# Editing a nanobody against uroporphyrinogen-III synthase

The starting design was a 119-residue nanobody that lay against uroporphyrinogen-III synthase from Nostocales, using both its CDR loops and its framework. The target sequence may represent only one domain of the enzyme.

Target: MMAHIQKFVDHQKSTQSQLEQSFKHSFPQREPIKHLLIGSPKAVTSTIHYLQVIGYASVGDWSPLLPTTNSGEVMSILSRQIQTP

Starting nanobody: QWQLVESGGGLVQAGGSLRLSCTASGFTVSAYTMGWYRQTAGNEREWVAFIYPDGKTLYADSVKGRFTISRDNAKNTVYLQMNSLKPEDTAVYYCATLDITDGDFYIYWGQGTPVTVSS

Structure prediction before any mutation:
């Protein structure tokens, strides 16, 4: 059985574009940003939960914990569009 | 063409043991970090354990001391020995590897093997 491949990509496909086209001067321009949290499993998980508590991103928006090249170290990835001035 | 085939899941009583297997083809398991993840209904996949190419291992706190990841390079197979099983270990277990190509991150997943731990 073939492996199921999942690629972690930027979330530049935000679906708010239709509203933005209608009210371009009423909505700030959005820019892509990719976040990598790198550290111990506890540090990464704690930071992800804290970012949800303060309303930045949901826990579920982050990738599963992934390895790095350093043993004992993990990472998680979040891509999103953000408003800029 | 990469393949991951999991086996060994099933129904077991709390306190029991299971050994999960993941046989790879198309690549050599010792050349990549191999991992086990698990997923309950309505939740995201949760990391369980990694085994690195150098043979070092890392475990989620919830399974430390109960689960052991290992590999047999001759069989191109990765194992998860699960001891002292608890009802909260009930999940579908997935074998996975991470590949980084051209700056992109790819996870190759197996099909999953269900594990049910009854109280």

All structures and outcomes described here were computed from models of the interface, and none was measured. Numbering is sequential along each chain and follows no antibody scheme.

Binder residues T33, Y37, W47, F50, Y52 and L98 gathered around the target loop from P64 to S71, while binder D61 formed a salt bridge with target K42. Binder F105, I107 and W109 ran alongside the target's N-terminal segment, joined to it by backbone hydrogen bonds. Each mutant was made from, and compared with, the best design so far, called the incumbent.

## T to L at position 33

In CDR1, T33 rested against target P67. In terms of predicted binding, leucine was a large step backward from the incumbent. The mutant could not be placed reliably on the target, perhaps because the longer side chain lacked room beside the proline.

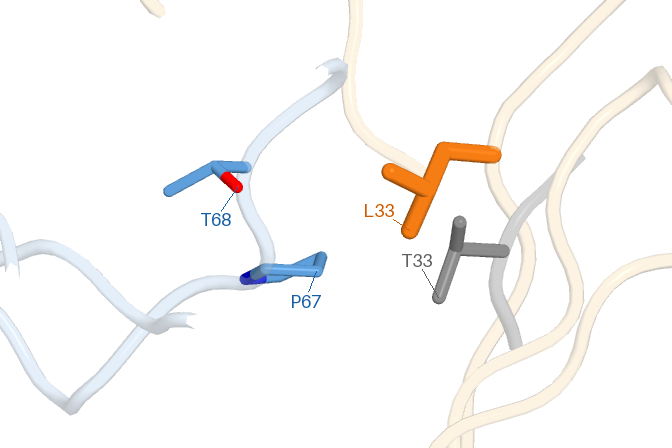
T to L at position 33, with the old side chain in gray, the new one in orange and target P67 and T68 in blue. In every panel, a dashed line is a polar contact in that particular model; only those that persist from model to model count as bonds in the text.

## F to S at position 50

The ring of F50, in CDR2, lay against target L66, P67 and V74. Set against the incumbent, the serine mutant was predicted to be a much weaker binder. No dependable binding arrangement emerged. A small polar side chain probably could not cover this nonpolar patch.

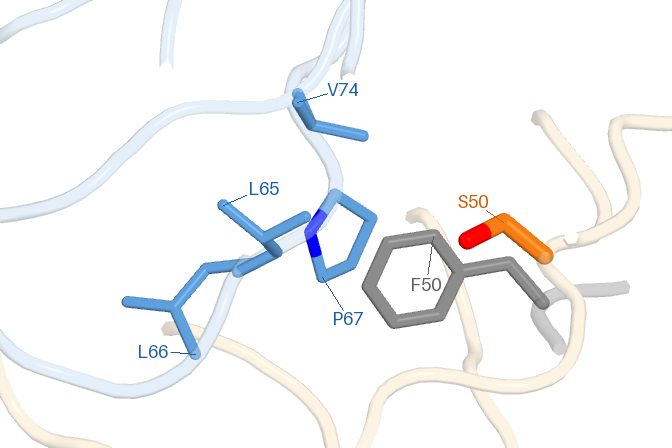
F to S at position 50, with target L65, L66, P67 and V74.

## F to L at position 105

In CDR3, F105 touched target M75 and I77 and shared a backbone hydrogen bond with target F8. The computed change in binding with leucine was a decrease. The mutant's placement was uncertain, but since leucine is also hydrophobic, the ring's size or flatness may have mattered.

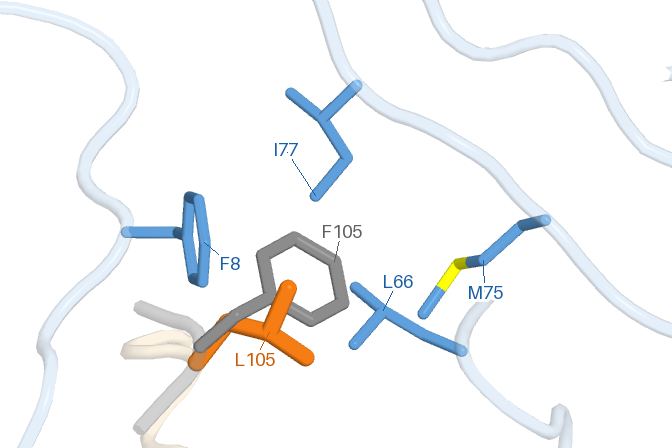
F to L at position 105, with target F8, L66, M75 and I77.

## Y to M at position 52

Y52, in CDR2, pressed against target P67 and S71 and hydrogen-bonded to the backbone of target E73. After the edit to methionine, the nanobody was expected to bind more loosely. Its position on the target was unresolved. A flexible chain was plausibly a poor substitute for an aromatic ring, which stacks well against proline.

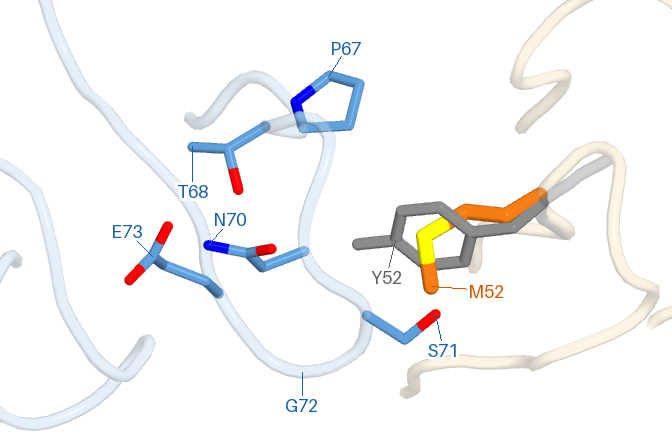
Y to M at position 52, overlaid on the incumbent's pose, with target P67, S71 and E73.

## L to S at position 58

L58, also in CDR2, leaned on target G72. Following the edit to serine, the nanobody was predicted to bind more strongly, and this mutant became the incumbent.

S58 only grazed target S71, but new packing appeared elsewhere: binder W47 met target V74, binder F105 met target L66, and binder I107 met target P64. Binder Y52 lost its hydrogen bond to target E73. The smaller residue may have let the nanobody settle more closely onto the nonpolar surface.

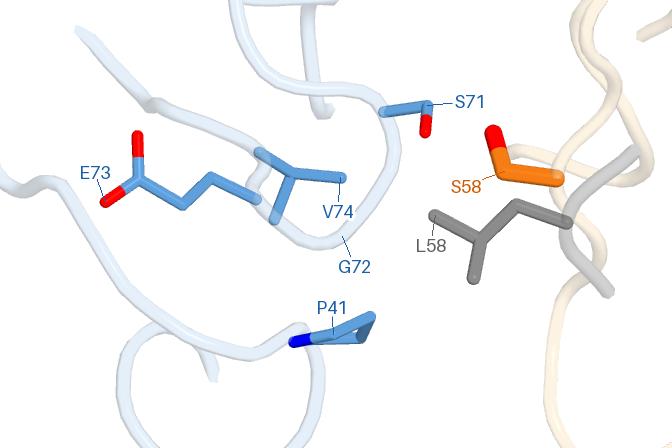
L to S at position 58, with target P41, S71, G72 and V74.

## T to A at position 33

In the new incumbent, T33 still touched target P67. For modelled binding, alanine was a major setback, and the mutant had no well-defined placement. With both a larger and a smaller residue faring poorly, threonine seemed well sized for this spot.

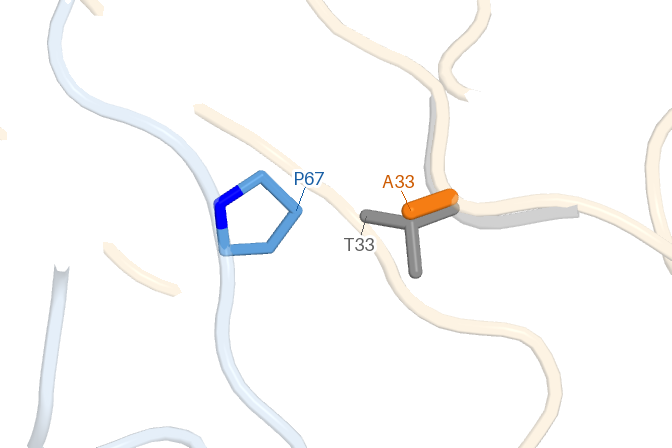
T to A at position 33, overlaid on the incumbent's pose, with target P67.

## Y to Q at position 52

Y52 now lay against target P67 and S71 without its earlier hydrogen bond. The glutamine mutant was a weaker predicted binder than the incumbent.

Q52 hydrogen-bonded to the backbone of target T68, but the nanobody shifted. Binder Q3 left target M1, and binder F105 and Y106 lost their hydrogen bonds to target F8 and K7, respectively. The new polar contact apparently did not make up for the missing ring and the rearrangement.

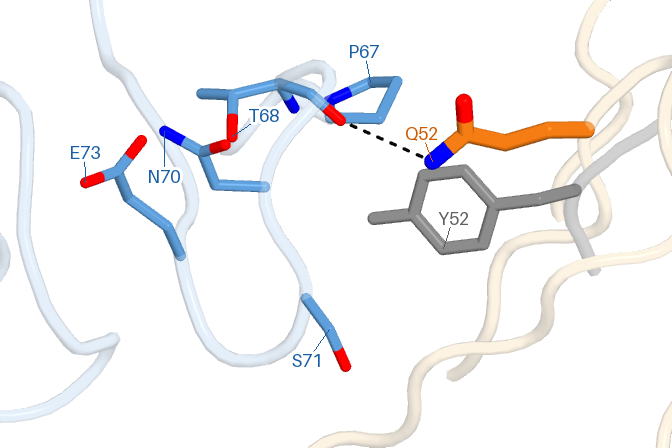
Y to Q at position 52, with target P67, T68 and S71.

## Y to K at position 52

Lysine next replaced the same tyrosine beside target P67 and S71. Computed binding fell sharply, and the model gave no trustworthy complex. Methionine, glutamine and lysine differ in polarity but all lack a ring, which suggested that the aromatic surface was what counted. Lysine's charge may have added a further cost.

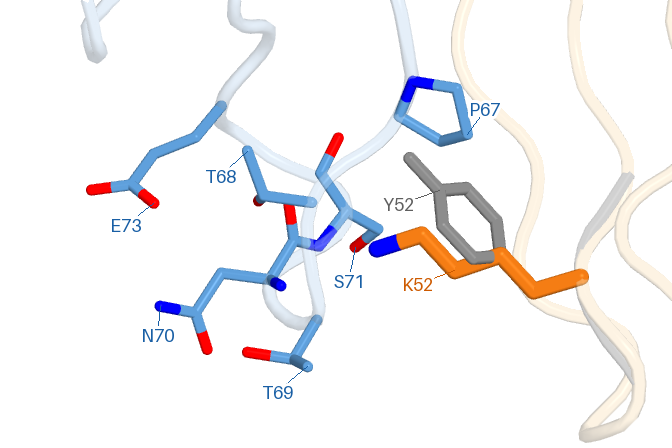
Y to K at position 52, overlaid on the incumbent's pose, with target P67 to S71 and E73.

## I to V at position 107

I107, in CDR3, nestled among target F8, P64 and L66 and shared a backbone hydrogen bond with target Q6. With valine there, the nanobody was expected to bind far more loosely. V107 kept the hydrogen bond and the F8 contact but no longer reached P64 or L66. Isoleucine's extra carbon probably bridged the target's N-terminal segment and its loop.

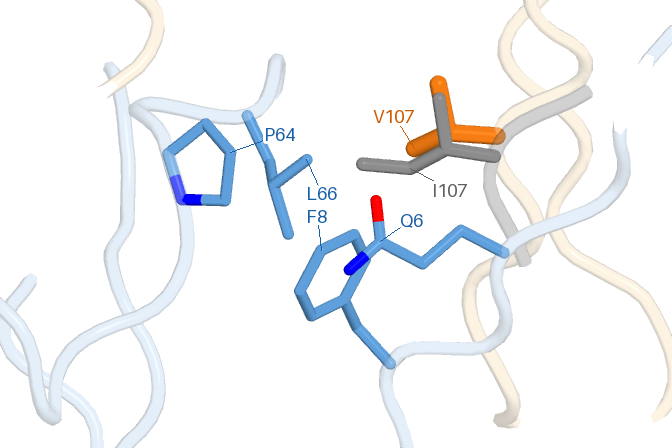
I to V at position 107, with target Q6, F8, P64 and L66.

## I to T at position 100

I100, in CDR3, only brushed target P67 and M75. Following the edit to threonine, the nanobody was predicted to bind much more weakly and could not be positioned with confidence. Such light contacts did not explain so large a loss, although a hydroxyl may have suited these nonpolar surroundings poorly.

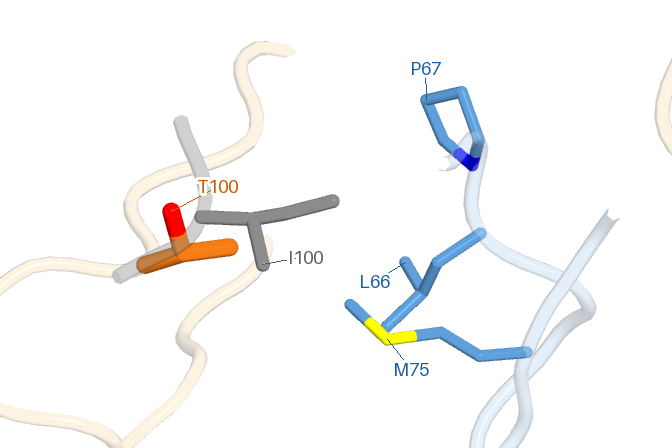
I to T at position 100, with target L66, P67 and M75.

## F to V at position 105

In this incumbent, F105 lay against target L66 and I77, its backbone still bonded to target F8. In predicted binding, valine was a step backward.

V105 retained all these partners. Elsewhere, the backbone of binder G103 gained a hydrogen bond to target K34, and binder E44 parted from target G60. The contacts gave no clear explanation, but the valine and leucine mutants together suggested a preference for a broad ring.

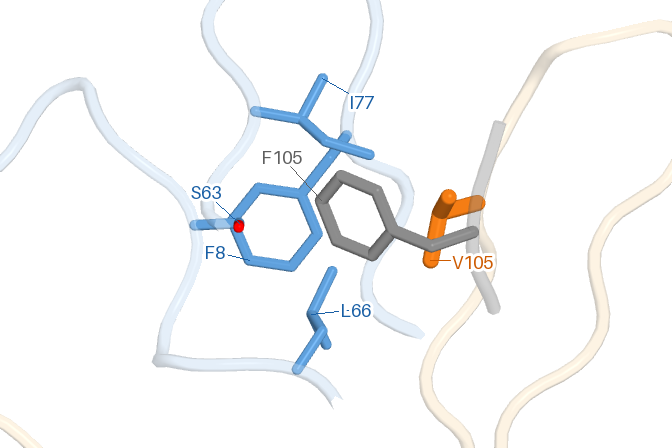
F to V at position 105, with target F8, S63, L66 and I77.

## Y to W at position 106

Y106, in CDR3, rested on target K7 and hydrogen-bonded to it. The tryptophan mutant was predicted to be a roughly equivalent binder, so the incumbent stayed.

W106 touched target A3 instead. Binder Q3 lost contact with target M1, and binder F105 and I107 lost their backbone bonds to target F8 and Q6. That this cost so little suggested that exact pairing with the N-terminal segment was dispensable.

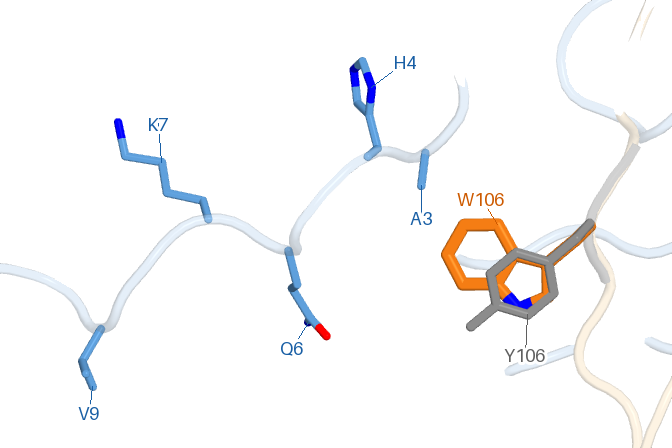
Y to W at position 106, with target A3, Q6 and K7.

## G to L at position 103

G103, in CDR3, made only glancing contact with target K34. Leucine brought a large decrease in computed binding and left the complex poorly defined. The loop may have needed a backbone shape that glycine adopts easily, or there may have been no space for a bulky side chain.

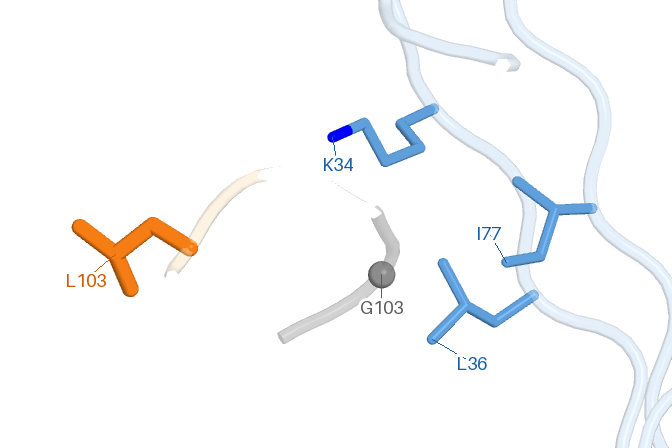
G to L at position 103, overlaid on the incumbent's pose, with target K34, L36 and I77.

## F to Y at position 105

This edit added a hydroxyl to F105, which touched target L66 and I77 and paired with the backbone of target F8. Afterward the nanobody was expected to bind more tightly, and Y105 joined S58 in the incumbent.

Y105 kept L66 and I77 and also reached target S63. The bond to F8 disappeared, as did the contacts of binder E44 with target G60 and binder Q111 with target M1. Tyrosine probably preserved the ring's packing while offering a polar tip suited to a neighboring serine.

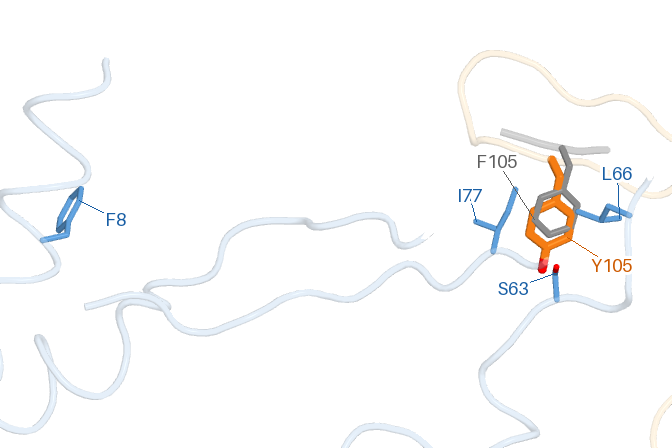
F to Y at position 105, with target F8, S63, L66 and I77.

## L to V at position 98

L98, near the start of CDR3, touched target P67. In terms of modelled binding, valine was an improvement over the incumbent and was carried forward. V98 contacted both target L66 and P67. Its shorter side chain, branched close to the backbone, may have fitted more snugly against the loop.

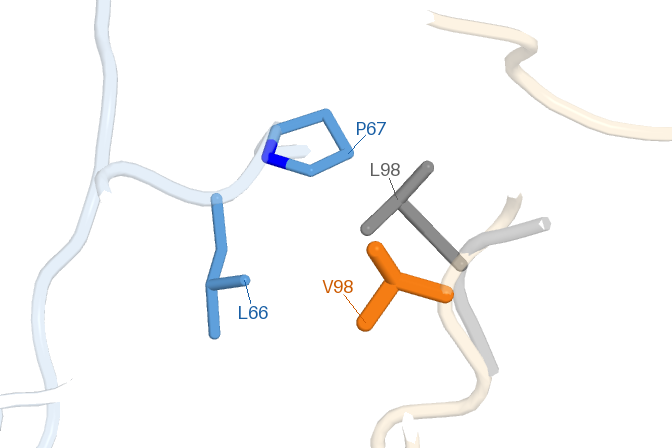
L to V at position 98, with target L66 and P67.

## T to A at position 33, alongside V98 and Y105

T33 remained against target P67 when alanine was tried in this background. The nanobody was predicted to bind more weakly, though the loss was less severe than before. This time A33 kept the proline contact. The intervening edits may have steadied the complex, while alanine still offered less surface than threonine.

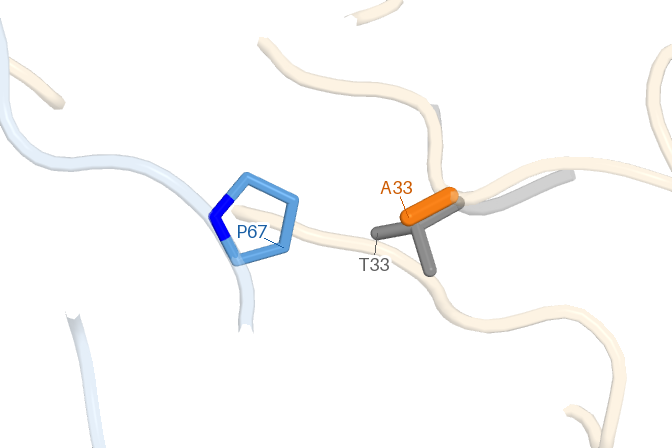
T to A at position 33, with target P67.

## D to R at position 99

D99, in CDR3, had no consistent contact with the target. Set against the incumbent, the arginine mutant was a weaker predicted binder. R99 found no lasting partner on the target either, so contacts did not explain the result. Reversing the charge may have disturbed the loop's shape.

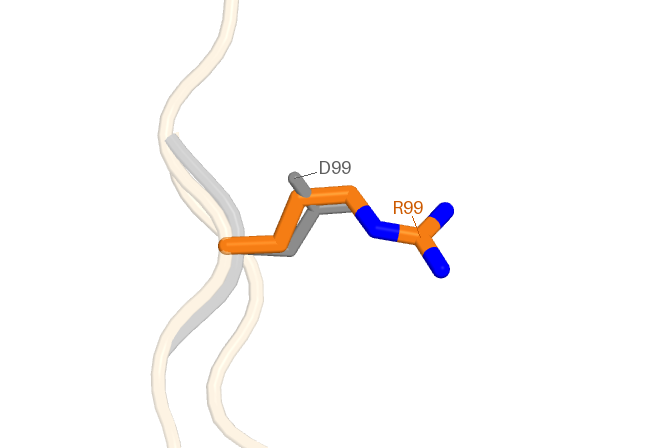
D to R at position 99, with no target residue near enough to be drawn.

## The resulting design and what the target favored

The best design carried L to S at position 58, L to V at position 98 and F to Y at position 105. It was predicted to bind far better than the starting nanobody, and its interface was modelled with confidence.

Final nanobody: QWQLVESGGGLVQAGGSLRLSCTASGFTVSAYTMGWYRQTAGNEREWVAFIYPDGKTSYADSVKGRFTISRDNAKNTVYLQMNSLKPEDTAVYYCATVDITDGDYYIYWGQGTPVTVSS

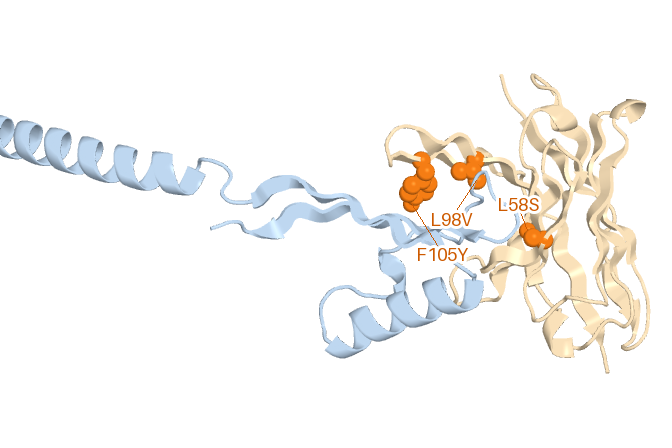
The final complex, with the target in pale blue, the binder in pale orange and the edited side chains as orange spheres.

The predictions favored close, largely nonpolar packing around target P64, L66 and P67. Binder T33, F50, Y52 and V98 surrounded P67, while binder F50, V98, I100, Y105 and I107 converged on L66. Framework Y37 and W47 extended this surface, and salt bridges joined binder D61 to target K42 and binder D104 to target K34, although none of these four binder residues was edited. The starting contacts with the target's N-terminal segment no longer featured.

On the binder, the models preferred aromatic rings at positions 50, 52 and 105, with tyrosine best among those tried at 105. They also favored threonine at 33, compact valine at 98, isoleucine at 100 and 107, and a small serine at 58. They disfavored removing those rings, enlarging or trimming T33, shortening I107, and placing polar threonine at 100, bulky leucine at 103 or arginine at 99. The last three losses arose at positions that had scarcely touched the target, if at all, so sparse contact was a poor guide to which residues could be changed freely.